A phenylalanine on a β-strand, flanked in sequence by acidic residues, was the most distinctive feature of the binding site on this target, a DUF4926 domain-containing protein from Alphaproteobacteria. The site consisted mostly of strands, and the design set against it was a 69-residue minibinder that faced them with two helices.

Target sequence: MSATNKKEDRAPRALDVVALLANLPEHRLARGNVGTIVEEFDDETVLVEFSDDDGRPYAVAPCLRSELLLLHYVPEAA

Starting binder sequence: MTNEEKIRSMTEAIIRLILRIIEEIIRAERGEEPGETPEERLRRLANYIRLMLEGIESLLEMIAEILAQ

In silico complex, binder last:
């Protein structure tokens, strides 16, 4: 059975791309840093792997979902 | 979620982080990054392991905080 609803509903899951909405100074992370959810612990907390422009990870930190913006990556014309 | 369920979820994530370390070691051993020198490979591997261990430490701190309640 192939995945259903993959085209129209972007349920949050591991591998979703997110941006920080708040600074996390204990992890040397700042608002606007972008990462990928690599583990989900519960409804409030996920583990995010932050990567640079070359795709190299530079931080792994637990984050509150409320402090993350889920990026629904849809190619835009411009 | 109950505290017990939270701890179980974090423990499972720790196990997965350990598995990611092992898998990255295997990938480095197989040389799946073309153009990478052996020194660059060891530096990348060491940095990756350090990052995973920092994530594990953070999860252990969260578990300890739950247990201290």
């Amino acid at each position: 059975m192939s995945a259903t609803n993959k085209k129209e509903d972007r349920a949050p899951r591991a591998l979703d791309v997110v941006a920080l909405l708040a600074n996390l100074p204990e992890h040397r992370l700042a608002r606007g840093n972008v990462g990928t959810i690599v583990e989900e612990f519960d409804d409030e907390t996920v583990l995010v792997e932050f990567s640079d422009d070359d795709g190299r990870p530079y931080a792994v930190a637990p984050c509150l979902r409320s402090e993350l913006l889920l990026l629904h990556y849809v190619p835009e014309a411009a | 979620m109950t505290n017990e369920e939270k701890i179980r979820s974090m423990t499972e994530a720790i196990i997965r982080l350990i598995l990611r370390i092992i898998e990255e070691i295997i990938r480095a051993e197989r040389g799946e990054e073309p153009g990478e020198t052996p020194e660059e490979r060891l530096r990348r591997l060491a940095n990756y392991i350090r990052l995973m261990l920092e994530g594990i430490e953070s999860l252990l701190e969260m578990i300890a905080e739950i247990l201290a309640q």

The structures were computed, and every statement about binding was inferred from them, with nothing measured. Each candidate carried one mutation in the binder and was compared with the running best, initially the starting design.

With R to K at position 16, predicted affinity was essentially unchanged. The arginine, in the binder's first helix, had formed a salt bridge with target E39, and lysine kept that bridge while also packing against the glutamate. Either positive side chain seemed adequate here, and the running best retained arginine.

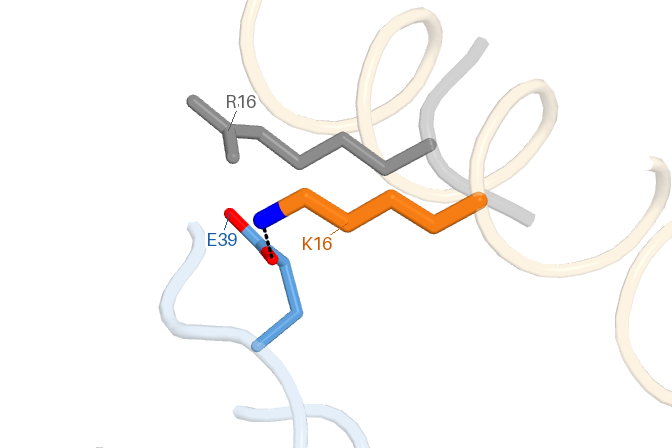
R to K at position 16 beside target E39, with the old side chain in gray, the new one in orange and the target in blue. The close-ups each come from a single predicted structure, whose polar contacts are dashed; only those that persist from model to model count as bonds in the text.

The candidate with L to R at position 17 was predicted to bind worse. Binder L17, also in the first helix, had rested against target L47, whereas the arginine variant could not be placed reliably on the target. A long, charged side chain was probably a poor partner for that nonpolar surface, and the leucine stayed.

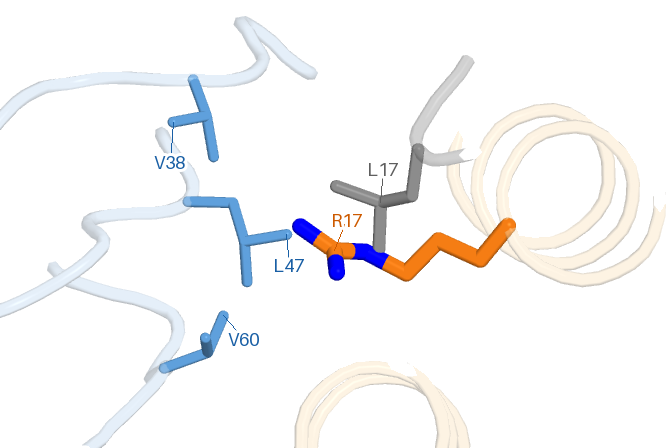
L to R at position 17, shown with target V38, L47 and V60.

L to M at position 59, in the second helix, was expected to make little difference. Both side chains packed against target F41, the site's phenylalanine, while a contact with target E39 passed from binder A13 to binder L17. Flexible, nonpolar methionine appeared to be a fair substitute for leucine, but it was not adopted.

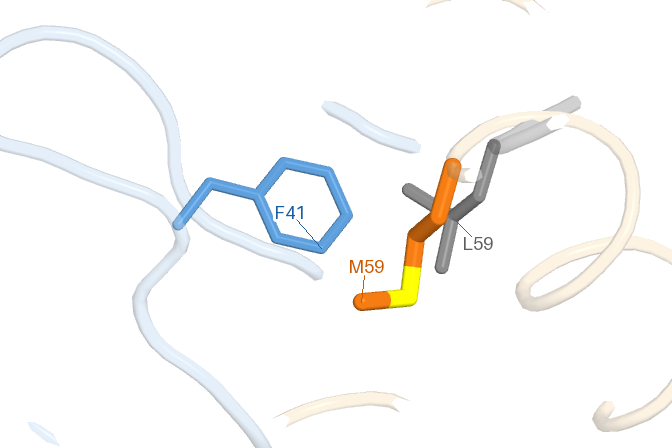
L to M at position 59, next to target F41.

Predicted affinity decreased with M to D at position 62. The methionine had reached from the second helix to target T45 and P62; with aspartate, the binder's placement became uncertain. Aspartate is short and costly to strip of water, so it probably could not replace that packing. The mutation was dropped.

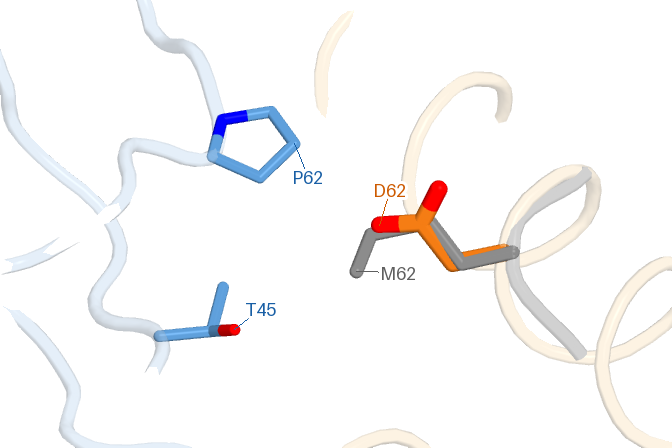
M to D at position 62, with target T45 and P62.

G to R at position 55 was expected to hurt binding. The glycine, in the second helix, had only grazed target V60, and no dependable complex emerged for the arginine variant. One plausible reading was that the helix ran too close to the target here to admit a large, charged group. The running best stood.

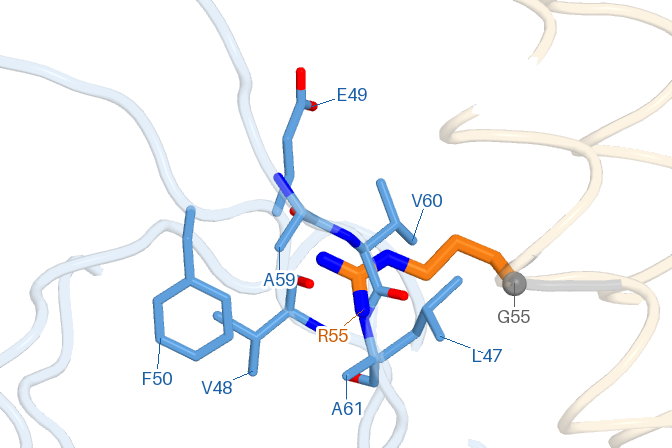
G to R at position 55, overlaid on the earlier design's pose, with target residues including L47, E49 and V60.

Changing M to Q at position 52 gave a candidate that was predicted to bind worse. Binder M52 had lain against target V60 from the second helix, and glutamine left the binding arrangement unresolved. The two side chains are similar in length, which pointed to the polar amide as the likely difficulty beside a valine. Methionine was retained.

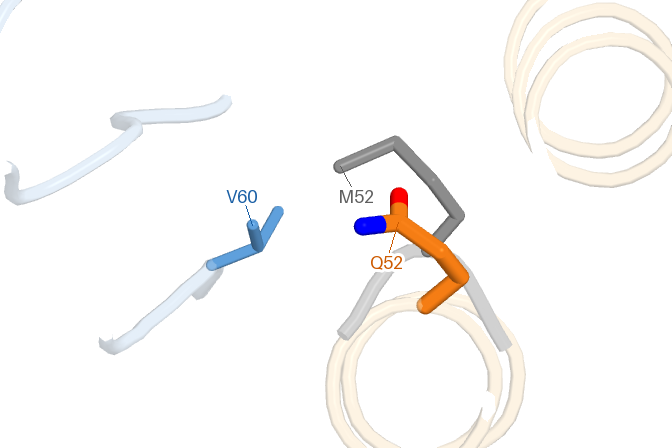
M to Q at position 52, beside target V60.

With L to F at position 59, predicted affinity decreased. The leucine had packed against target F41, but the phenylalanine variant had no trustworthy placement from which to read contacts. Although aromatic rings can pair well, a broad, rigid ring may have fitted poorly where leucine and methionine were both accommodated. The candidate was set aside.

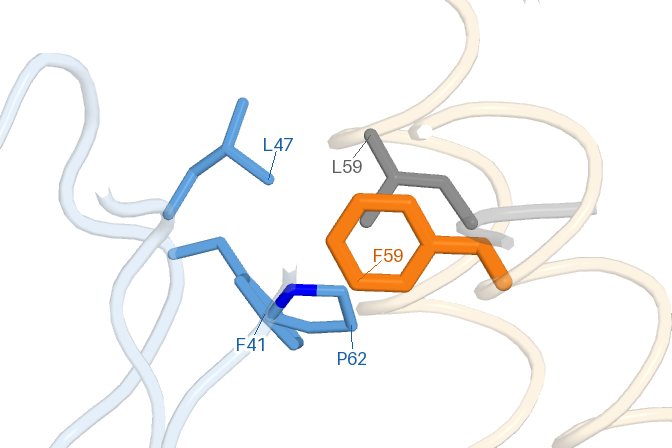
L to F at position 59, with target F41, L47 and P62.

The mutation G to L at position 55 was expected to hurt. Where glycine had sat at the edge of contact with target V60, leucine yielded no well-defined complex. Since leucine is uncharged, its result alongside that of arginine suggested that bulk was a problem at this position. It was not carried forward.

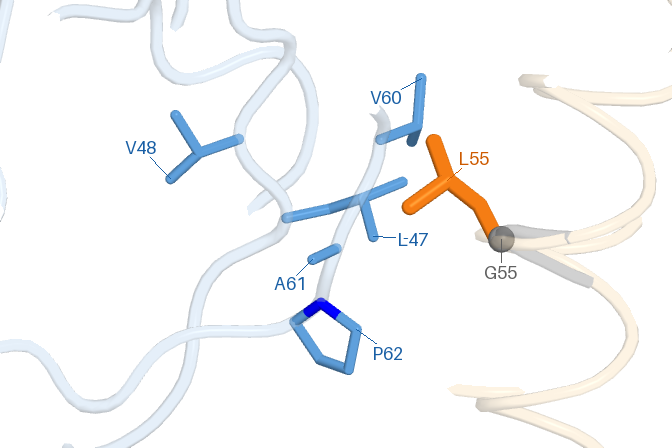
G to L at position 55, overlaid on the earlier design's pose, with target residues including L47, V60 and P62.

The candidate carrying A to D at position 13 was predicted to bind worse. This first-helix alanine had nestled against target E39 and F41, and the aspartate variant did not settle into a reliable position. A carboxylate here would probably face both repulsion from the glutamate and partial burial against the ring. Alanine stayed.

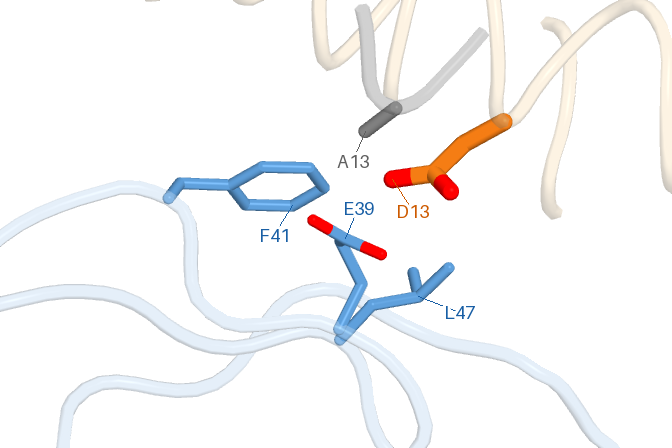
A to D at position 13, among target E39, F41 and L47.

Predicted affinity decreased after S to L at position 58. The serine, in the second helix, had touched target P62, while the leucine variant's contacts could not be established. A nonpolar side chain can suit a proline ring, but the room available here may have been enough only for something small. Serine was kept.

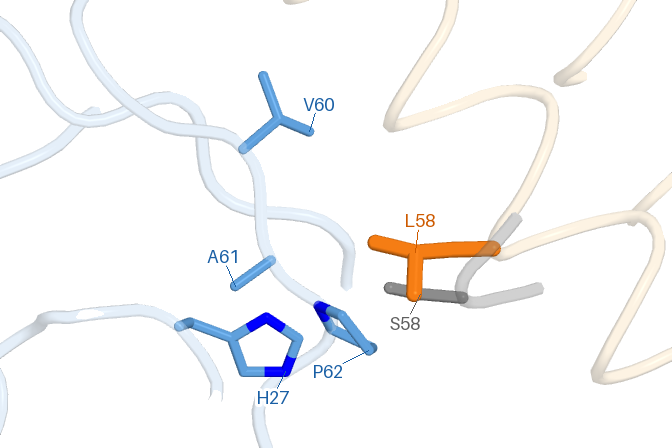
S to L at position 58, with target H27, V60, A61 and P62.

A to I at position 13 was expected to hurt binding. Alanine's packing against target E39 and F41 gave way to an uncertain arrangement. Isoleucine adds no charge, but like aspartate it is larger than alanine and less favorable in a helix, so crowding or a less stable helix could have accounted for both results. The running best was unchanged.

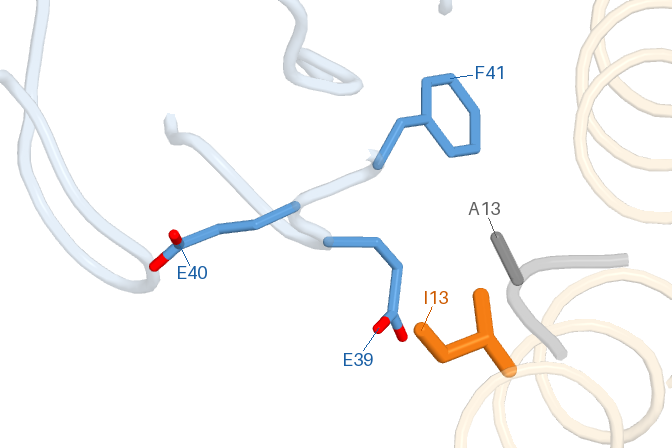
A to I at position 13, alongside target E39, E40 and F41.

With M to Y at position 10, the candidate was predicted to bind about as well as the running best. Tyrosine packed against target F41 from the first helix as methionine had, although binder Y48 lost its contact with target P57. This position apparently had room for a ring without any net benefit from one, and methionine remained.

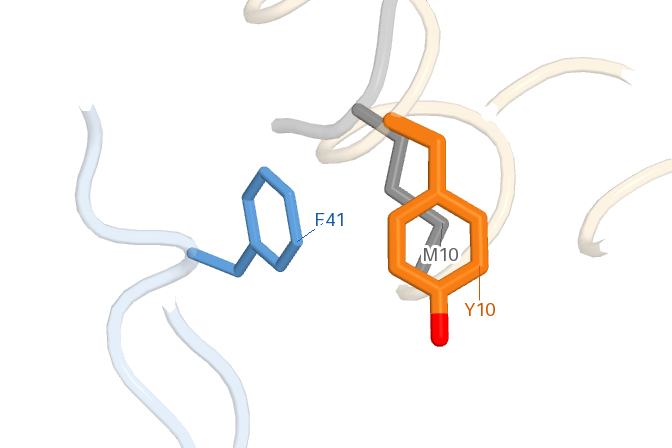
M to Y at position 10, next to target F41.

M to L at position 1 left predicted affinity about level. The residue lay in the loop at the binder's N-terminus and touched target D42 in both versions. Exchanging one nonpolar side chain for another at the end of the chain seemed to matter little, and the mutation was not taken up.

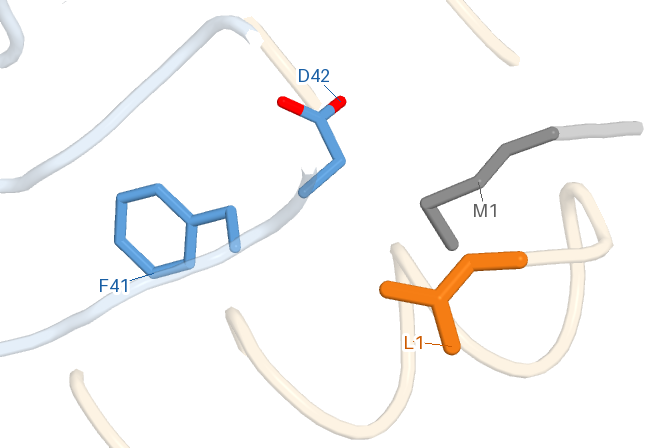
M to L at position 1, with target F41 and D42.

L to V at position 17 was expected neither to help nor to hurt. The side chain's contact moved from target L47 to target E39. Binder R16 and N47 gained hydrogen bonds to the target backbone at E40 and P57, respectively, and binder L51 reached target A59. Meanwhile, binder M10, A13 and Y48 lost their respective contacts with target F41, E39 and P57. The gains and losses may have cancelled out, and leucine stayed.

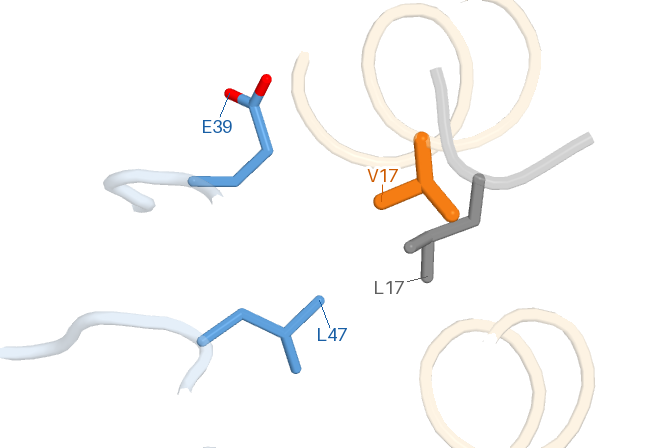
L to V at position 17, shown with target E39 and L47.

With G to A at position 55, predicted affinity increased greatly. Alanine packed against target V60, which glycine had scarcely reached, and new contacts formed between binder M1 and target F41 and between binder R44 and target R56. A methyl group probably filled a gap too shallow for leucine or arginine. Alanine also favors a helix much more than glycine does, which may have steadied this part of the binder. This candidate became the running best.

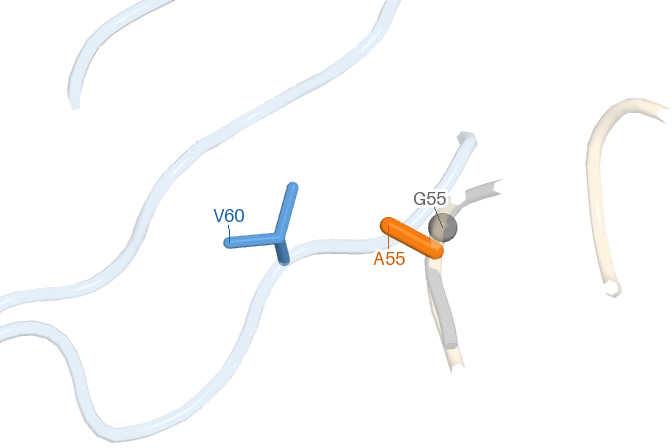
G to A at position 55, beside target V60.

Adding S to K at position 9 gave a candidate that was predicted to bind better. The serine, in the first helix, had hydrogen-bonded to the backbone of target E40 and touched target F41; lysine kept only the contact with the ring. The contacts therefore did not explain the gain. General attraction to the target's acidic E39, E40 and D42 may have contributed, though the lysine showed no salt bridge. Binder K9 joined A55 in the running best.

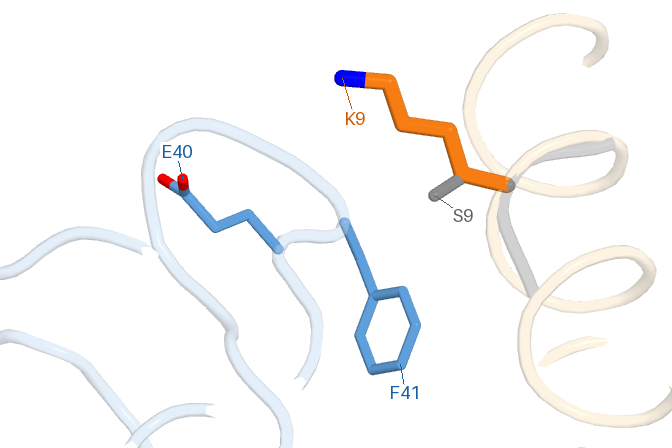
S to K at position 9, with target E40 and F41.

L to V at position 51 was expected to help. From the second helix, leucine had packed against target Y58 alone, whereas valine lay along target P57, Y58, A59 and V60. Neighboring binder M52 also picked up target P57 and regained the contact with target V60 seen in the starting design. The shorter side chain may have let the helix sit closer to the strand. Binder V51 was carried forward with K9 and A55.

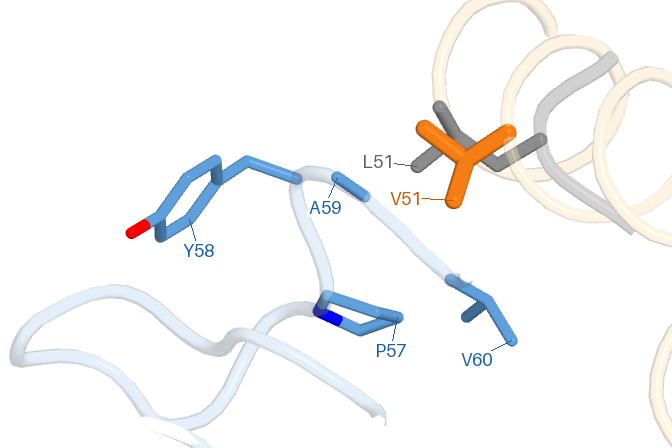
L to V at position 51, along target P57, Y58, A59 and V60.

Predicted affinity held steady with P to E at position 34. This residue lay in a binder loop, and neither proline nor glutamate made a lasting contact with the target. Its distance from the interface probably explained the indifference, and the running best kept proline.

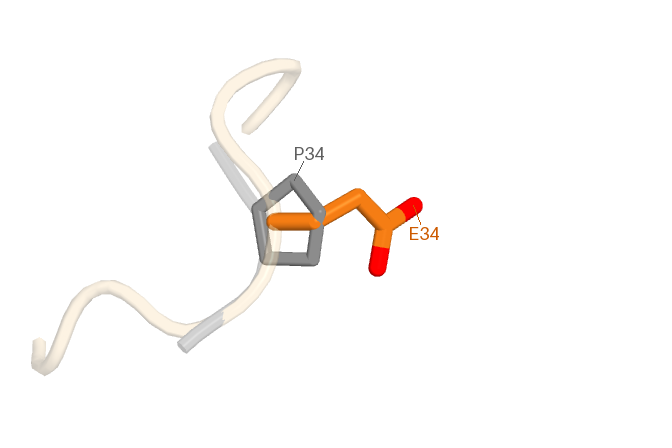
P to E at position 34, with no target residue near enough to be drawn.

L to F at position 59, now made in the binder carrying K9, V51 and A55, was predicted to bind far worse. Leucine had packed against target F41 and L47, and phenylalanine touched the same residues, so the contacts alone did not account for the drop. Together with the earlier result for this mutation, it suggested that the ring was the wrong size or shape for the space. Leucine was retained.

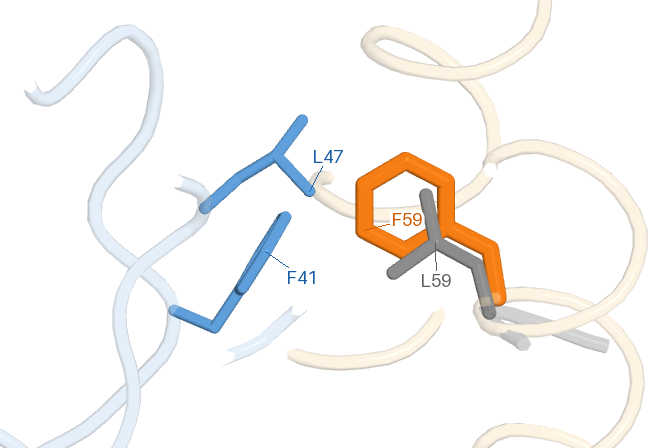
L to F at position 59, shown with target F41 and L47.

The best design overall combined S to K at position 9, L to V at position 51 and G to A at position 55. It was predicted to bind far better than the starting design, and its interface was modelled with confidence.

Final binder sequence: MTNEEKIRKMTEAIIRLILRIIEEIIRAERGEEPGETPEERLRRLANYIRVMLEAIESLLEMIAEILAQ

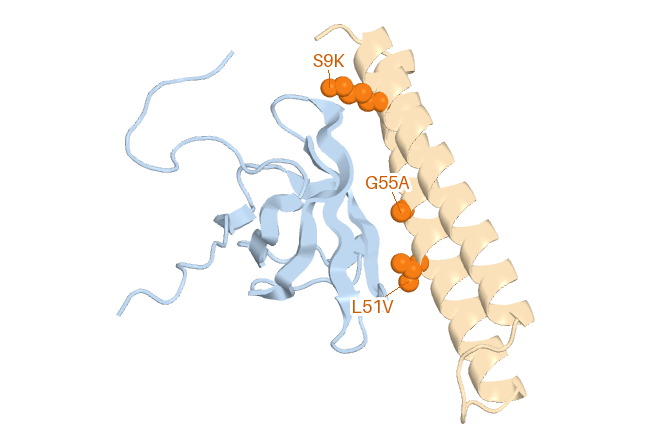
The whole final complex, with the target in pale blue, the binder in pale orange and the side chains that differ from the start as orange spheres.

The predictions favored a close, mostly nonpolar fit along the target's stretch from P57 to P62. On the binder, that meant alanine at position 55, which brought the largest predicted gain, valine at 51, a small serine at 58, and methionines at 52 and 62. Target F41 was surrounded by binder M1, K9, M10, A13 and L59, with L59 also touching target L47. Position 13 was best left as alanine, position 59 accepted leucine or methionine, and position 10 had room for methionine or tyrosine.

Around that packing, the favored design matched the target's charges. Binder K6, R16, R20 and E54 formed modelled salt bridges with target D42, E39, E49 and R28, respectively, although only position 16 among these was varied, and lysine served about equally there. Lysine was also preferred over serine at position 9, near the acidic strand. The predictions argued against charged or polar replacements for the nonpolar residues at binder positions 13, 17, 52 and 62, against bulky side chains at 13, 55 and 58, and against phenylalanine at 59.